# Fitting a helical minibinder to a lipoprotein

The target is a lipoprotein, or possibly one domain of it. Its binding site is formed mostly by helices, with some residues from neighbouring loops.

Target sequence: MKKWIVMGCIVLLAACAASESQLVQEGNWYQIGYQDAVTGHTQRSYKSLMELGSAKLGDYEQGYQKGLEQYCNPDVAYQIGLSGQYYEGICEGTEQAQRFRMEWQRGWNEYNQ

Starting minibinder, 73 residues: SNKDELKNKITKENIITTILIPQQQARLAKIMKKMAKSGSMSEKDEKEVIKLTKIIKKLQKIQLTQVIILLLL

A model of the two together, with the target as the first chain:
């Protein structure tokens, strides 16, 4: 049996964002919204948020908008595309949407080489 | 000042890069767990491991550059 050695093994790192259930327990809907945006996800529906808990929708929306400011930066869009993350269109409607899409596409094309 | 603007820009970029790296590492770890359980790795998974390894290395180089620039500012 050859070696599959390794592999690369694990690099352990702590991926240490607070878990969603922990944020729900803490009532930190701002951070839930922020994390949805900086990971590139669309806003969750009102129904979906209320199924998690007693959602503070205004806090969620404020956090989501703050995360969009961070995510919708064309200077990181290449890295996002390079990582193989599909662009769900969350930056459309911002002033930088066109530049973001162009840079994302450049990274995405390299990911799919 | 121009230095402060550059610090802010690189710091914001570093936040996203720092989120992306563990996402790819988690994808790689999932494949490694599957191989450890089954004892073999499909051709599709082998290609994905090679691709993920390359992508993680590129992102880590970008992150290192960000850190070096921040240390010099």
């Amino acid at each position: 049996m050859k070696k599959w050695i390794v592999m690369g093994c694990i690099v352990l790192l702590a991926a240490c964002a607070a878990s969603e259930s922990q944020l729900v327990q803490e009532g930190n809907w701002y951070q839930i919204g922020y994390q949805d945006a900086v990971t590139g996800h669309t806003q969750r529906s009102y129904k979906s948020l209320m199924e998690l808990g007693s959602a503070k929708l205004g806090d969620y929306e404020q956090g989501y908008q703050k995360g969009l400011e961070q995510y919708c930066n064309p200077d990181v869009a290449y890295q996002i595309g390079l990582s193989g993350q599909y662009y769900e269109g969350i930056c459309e409607g911002t002033e930088q949407a066109q530049r973001f899409r162009m840079e994302w596409q450049r990274g995405w094309n390299e990911y799919n080489q | 000042s121009n230095k402060d603007e550059l610090k802010n820009k690189i710091t914001k970029e570093n936040i996203i890069t720092t989120i992306l790296i563990p996402q790819q590492q988690a994808r790689l770890a999932k494949i490694m767990k599957k191989m450890a359980k089954s004892g073999s790795m499909s051709e599709k998974d082998e290609k994905e491991v090679i691709k993920l390894t390359k992508i993680i290395k590129k992102l880590q180089k970008i992150q290192l550059t960000q850190v070096i620039i921040l240390l010099l500012l």

Every structure and outcome here is computed, with each design judged on its predicted interface, and nothing is measured.

The binder's first helix lies across target V38, V76 and I80, while its second meets target L82, E110 and Y111. Both reach target Q79. Each round mutates the best design so far and is compared with it. Residues belong to the binder unless marked as the target's.

## The later turns of helix 1

Round 1 makes K33I, at a lysine with no lasting target contact. Would it be worth keeping?

Prediction: yes, binding improves, and K33I is carried forward. Isoleucine makes no lasting contact either, so the contacts don't explain the gain.

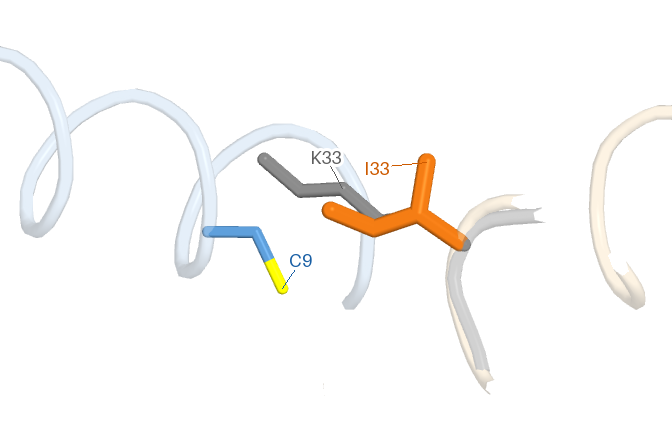
K33I near target C9, with the old side chain gray, the new one orange and target residues blue. Here and below, any dashes link polar atoms that lie close in one sampled model; the discussion ignores those that don't recur across predictions.

Round 2 tries A36I, at an alanine also off the interface. Would ordering it give a better binder?

Prediction: no, an equivalent one. The larger side chain finds no steady partner, and A36 stays.

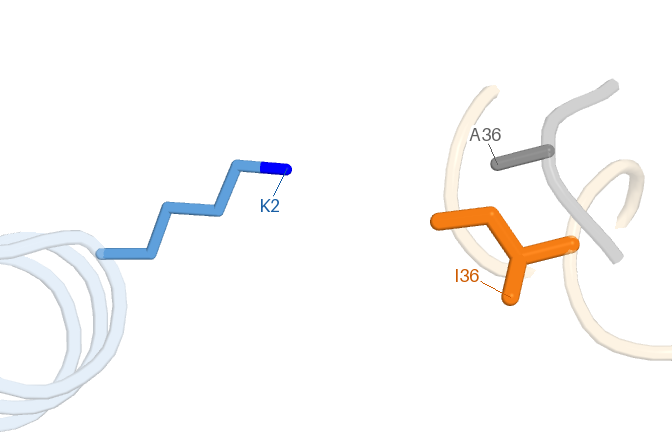
A36I, shown with target K2.

Round 3 makes Q24A, trimming a glutamine that rests against target S83. Is binding preserved, improved or reduced?

Prediction: improved, so Q24A is kept. Alanine gives up that contact, but on helix 2, L59 now meets target S83 and E48 hydrogen-bonds to target Y111. A smaller residue may let the second helix settle closer.

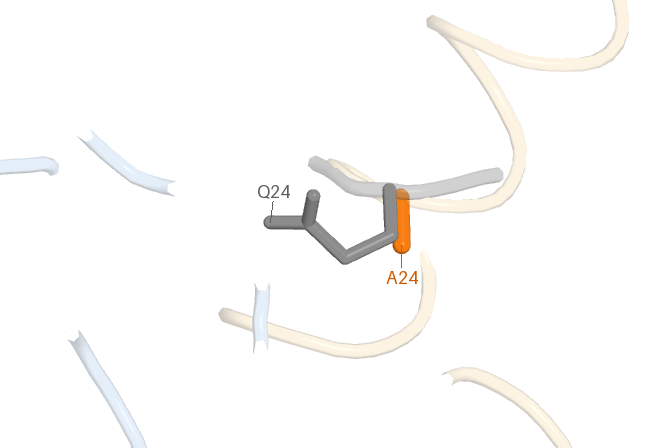
Q24A, with no target residue near enough to draw.

## Along both helices

Round 4 tries L52W, at a helix 2 leucine that only grazes target Y111. Does this favour binding or disfavour it?

Prediction: it strongly disfavours it, and L52 stays. Tryptophan reaches target S83 and Y111, but I55 loses target S83, and the hydrogen bonds from Q23 to target Q85 and from E48 to target Y111 disappear. The big ring probably displaces its neighbours.

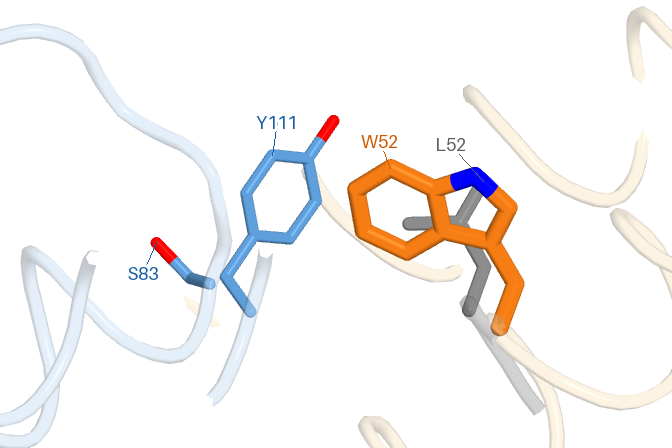
L52W beside target S83 and Y111.

Round 5 pairs K12E with T17I on helix 1. K12 has a backbone hydrogen bond with target Q70, and T17 hydrogen-bonds to target Q79. Is the pair worth adopting?

Prediction: yes, binding improves, and both are kept. E12 lies against target Q70, and I17 against target V76 and Q79. E13 gains a hydrogen bond to target N73 and I16 meets target V38, though I62 leaves target Q79. Extra nonpolar surface may suit this patch, but neither mutation can be credited alone.

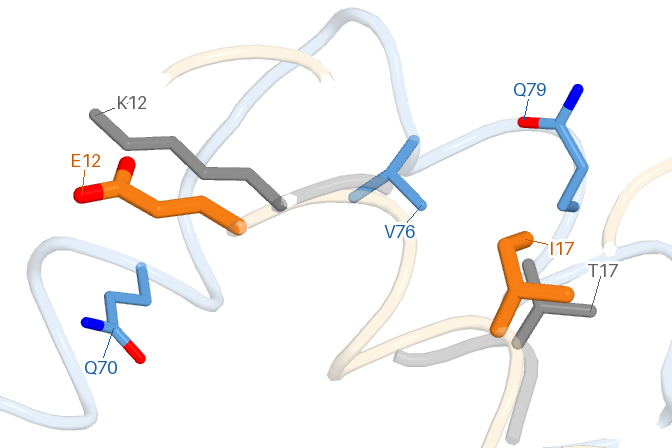
K12E and T17I with target Q70, V76 and Q79.

Round 6 combines R27E and E48S. R27 hydrogen-bonds to the backbone of target S83 and touches target G84, while E48 hydrogen-bonds to target Y111. Would this make a better binder?

Prediction: no, a comparable one, so neither is kept. Both new residues lose touch with the target. L59 shifts from target S83 to target Q79, joined by I62, which may offset the lost bonds.

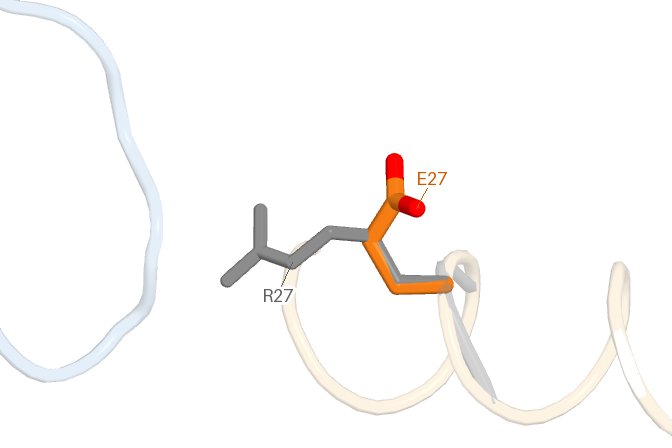
R27E, with no target residue close enough to show.

Round 7 makes E48R alone, again replacing the glutamate bonded to target Y111. Does binding hold, rise or fall?

Prediction: it rises, and E48R is carried forward. Arginine lies against target Y111 and hydrogen-bonds to its backbone. K51 moves its bond from that backbone to target E110's, R27 adds one to target G84's, and L59 reaches target Q79. Arginine's long reach and hydrogen-bond donors probably suit the carbonyls at this end of the target helix.

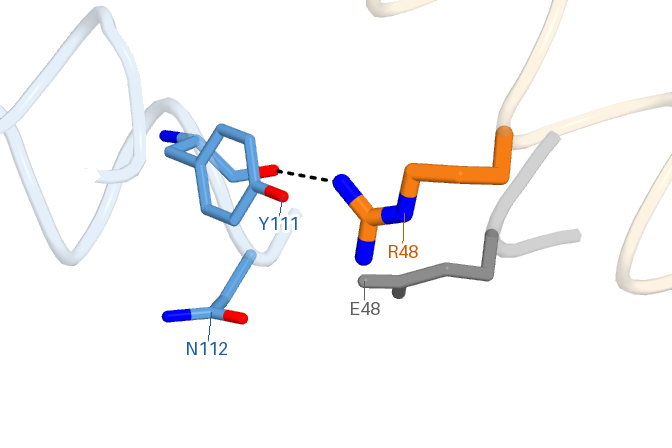
E48R beside target Y111 and N112.

Round 8 tries A36L, returning to the helix 1 alanine that lacks a target partner. Does leucine help or hinder binding?

Prediction: neither, it seems, and A36 stays. Like isoleucine, leucine forms no lasting contact here.

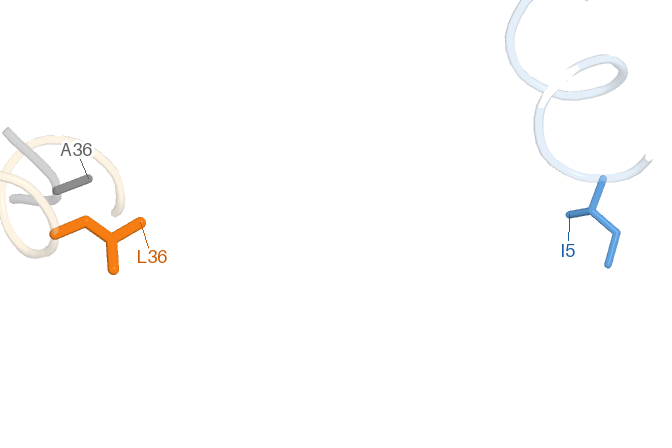
A36L, shown with target I5.

## Around target D75, Q79 and S83

Round 9 makes L20A, shortening a helix 1 leucine that sits against target Q79, I80 and S83. Would it be worth keeping?

Prediction: no, binding declines. Alanine only brushes target S83, and R48 no longer lies against target Y111. New contacts from I17, A24 and R27 apparently cannot replace the surface that leucine buries.

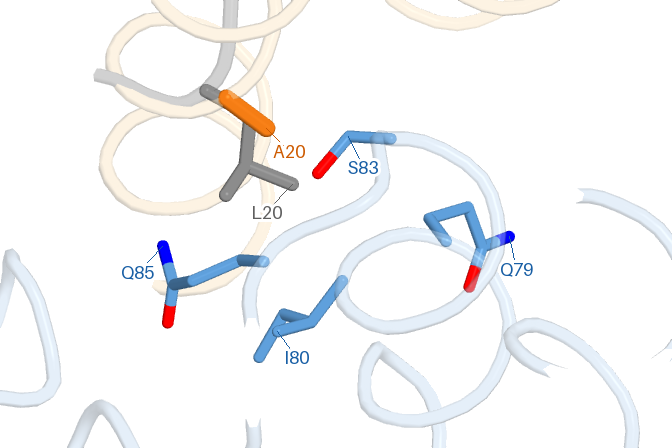
L20A with target Q79, I80, S83 and Q85.

Round 10 tries L59Y, at a helix 2 leucine touching target Q79 and S83. Would ordering it give a better binder?

Prediction: no, a worse one. Tyrosine keeps both contacts and hydrogen-bonds to the backbone of target Q79, and K51 and K58 gain bonds too. However, E13 and R48 lose theirs, and L20 leaves target S83. Making room for the ring may shift the whole interface.

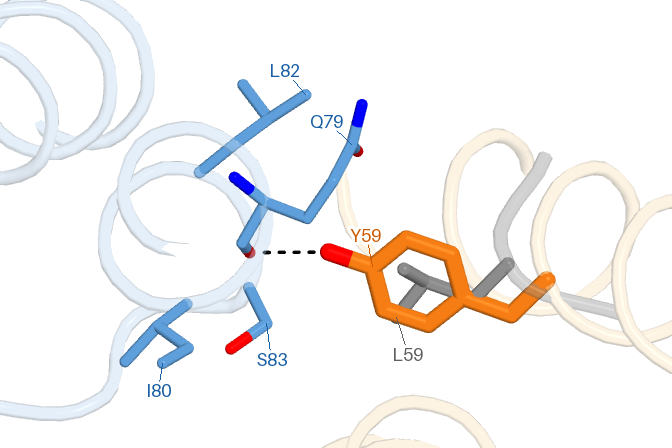
L59Y among target Q79, I80, L82 and S83.

Round 11 combines K9H and L52Y. K9 forms a salt bridge with target D75, and L52 touches target Y111. Is binding preserved, improved or reduced?

Prediction: reduced. H9 hydrogen-bonds to target D75 in place of the salt bridge. Y52 touches and hydrogen-bonds to target Y111, while R48 loses its hold there. The cost could come from histidine being mostly uncharged, from another ring at position 52, or from both.

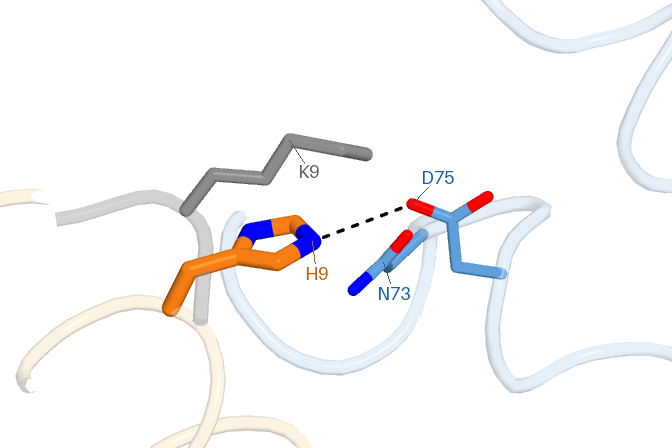
K9H near target N73 and D75.

Round 12 makes E12F and L59F. E12 touches target Q70, and L59 touches target Q79 and S83. Does the pair favour binding or disfavour it?

Prediction: it disfavours it. Both rings keep those partners, but E13 and R48 lose hydrogen bonds and I62 leaves target Q79. The resemblance to L59Y suggests that position 59 handles rings poorly, though E12F may contribute.

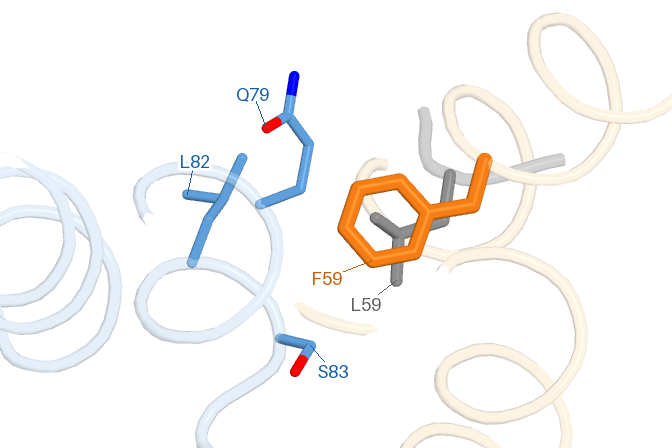
L59F with target Q79, L82 and S83.

## Helix 2 and the middle of the interface

Round 13 tries E46I, at a helix 2 glutamate with no regular target partner. Is it worth adopting?

Prediction: not especially, as binding hardly changes, and E46 stays. Isoleucine also remains off the target. R48 loses its contacts with target Y111, so that loss alone need not be costly.

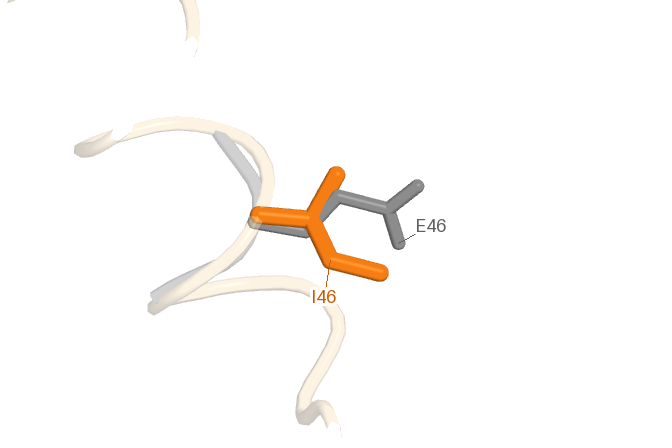
E46I, with no target residue near enough to draw.

Round 14 pairs L20N with E46F. L20 rests on target Q79, I80 and S83, while E46 is off the interface. Would this make a better binder?

Prediction: no, a far worse one. The variant cannot be placed reliably on the target, so its contacts are unknown. Given L20A and E46I, the likelier cause is putting a polar amide against the nonpolar target I80, although this round doesn't separate the two mutations.

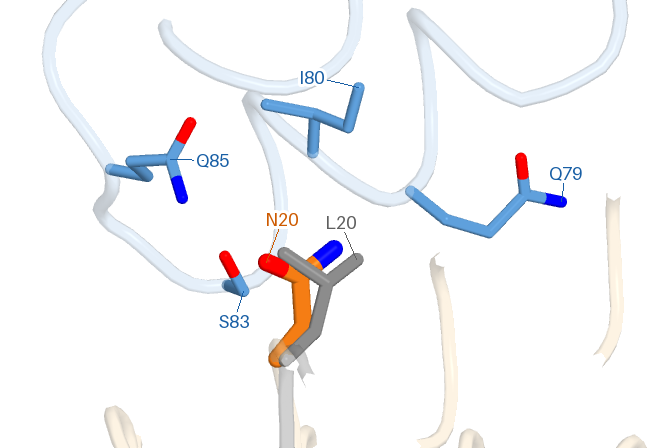
L20N laid onto the earlier design's pose, with target Q79, I80, S83 and Q85.

Round 15 makes I55R, at a helix 2 isoleucine nestled against target L82 and Y111. Does binding hold, rise or fall?

Prediction: it falls sharply, and no trustworthy bound arrangement emerges. A long, charged side chain is probably hard to bury against leucine and an aromatic ring.

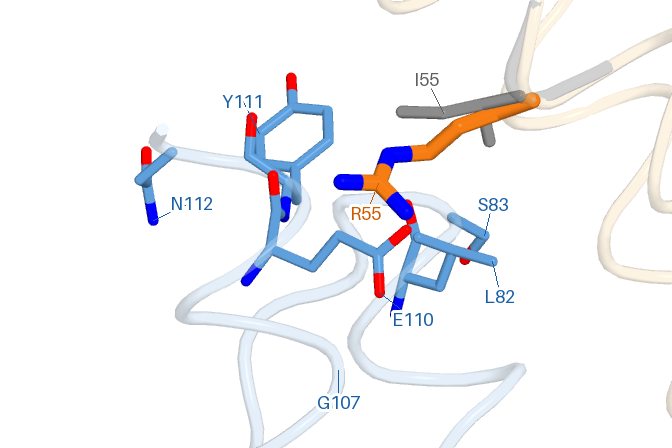
I55R laid onto the earlier design's pose, with target L82, S83, G107, E110, Y111 and N112.

## Helix 1 near target Q70

Round 16 tries I16A, at an isoleucine touching target V38, Q70, Y71, V76 and I80. Does it help or hinder binding?

Prediction: it hinders it greatly. Alanine retains only target V76. E12, E13 and L20 also lose contacts, although Q23 picks up target T39. The small methyl group probably leaves a largely hydrophobic pocket unfilled.

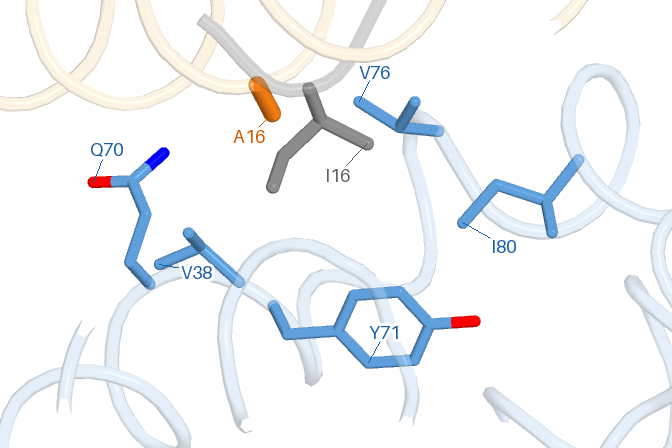
I16A with target V38, Q70, Y71, V76 and I80.

Round 17 makes I16R, replacing the same isoleucine among the same target neighbours. Would arginine be worth keeping?

Prediction: no, binding declines steeply, and the binder's placement becomes uncertain. Together with I16A, this suggests that the pocket needs both bulk and nonpolar character.

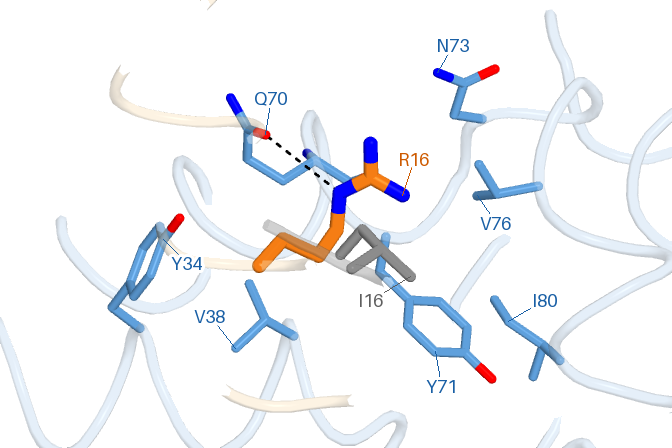
I16R laid onto the earlier design's pose, with target Y34, V38, Q70, Y71, N73, V76 and I80.

Round 18 combines E12P and M32I. E12 leans on target Q70, and M32 has no lasting target contact. Would ordering the pair give a better binder?

Prediction: no, an equivalent one, so neither is kept. P12 still touches target Q70, I32 stays clear, and target V76 trades E13 for I17. Proline often disrupts helices, but the pair shows no clear net cost.

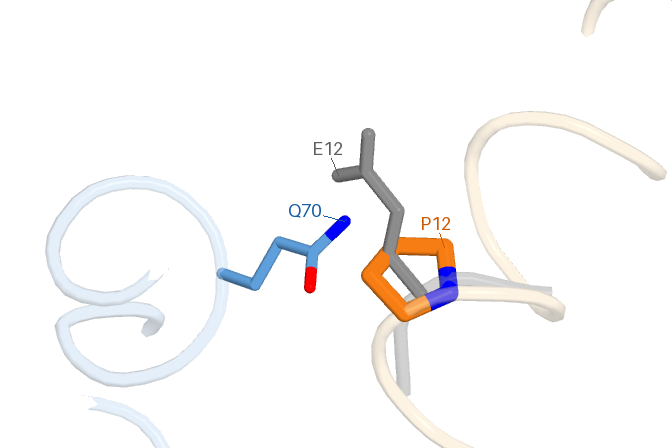
E12P beside target Q70.

## The whole interface

The best design overall comes from round 7 and carries K12E, T17I, Q24A, K33I and E48R. It is predicted to bind far better than the start, and its interface is modelled with confidence.

Final sequence: SNKDELKNKITEENIIITILIPQAQARLAKIMIKMAKSGSMSEKDEKRVIKLTKIIKKLQKIQLTQVIILLLL

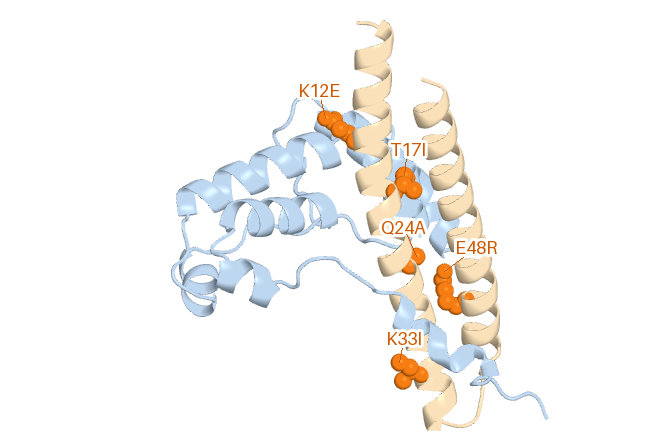
The final complex, with the target pale blue, the binder pale orange and side chains that differ from the start as orange spheres.

The predictions favour an interface carried by branched, nonpolar side chains: I16 among target V38, Y71, V76 and I80, L20 over target Q79, I80 and S83, and I55 against target L82 and Y111. Nearby, they favour a small residue at 24 and leucines at 52 and 59.

Around the edge, they favour arginine at 48 beside target Y111, and E12 with I17 as a pair. The salt bridge from K9 to target D75 also looks worth retaining, though it is never tested alone.

They argue against shrinking 16 or 20, putting arginine at 16 or 55, and probably making 20 polar. Aromatic rings at 52 or 59 also fare poorly in these models, even when they add a hydrogen bond.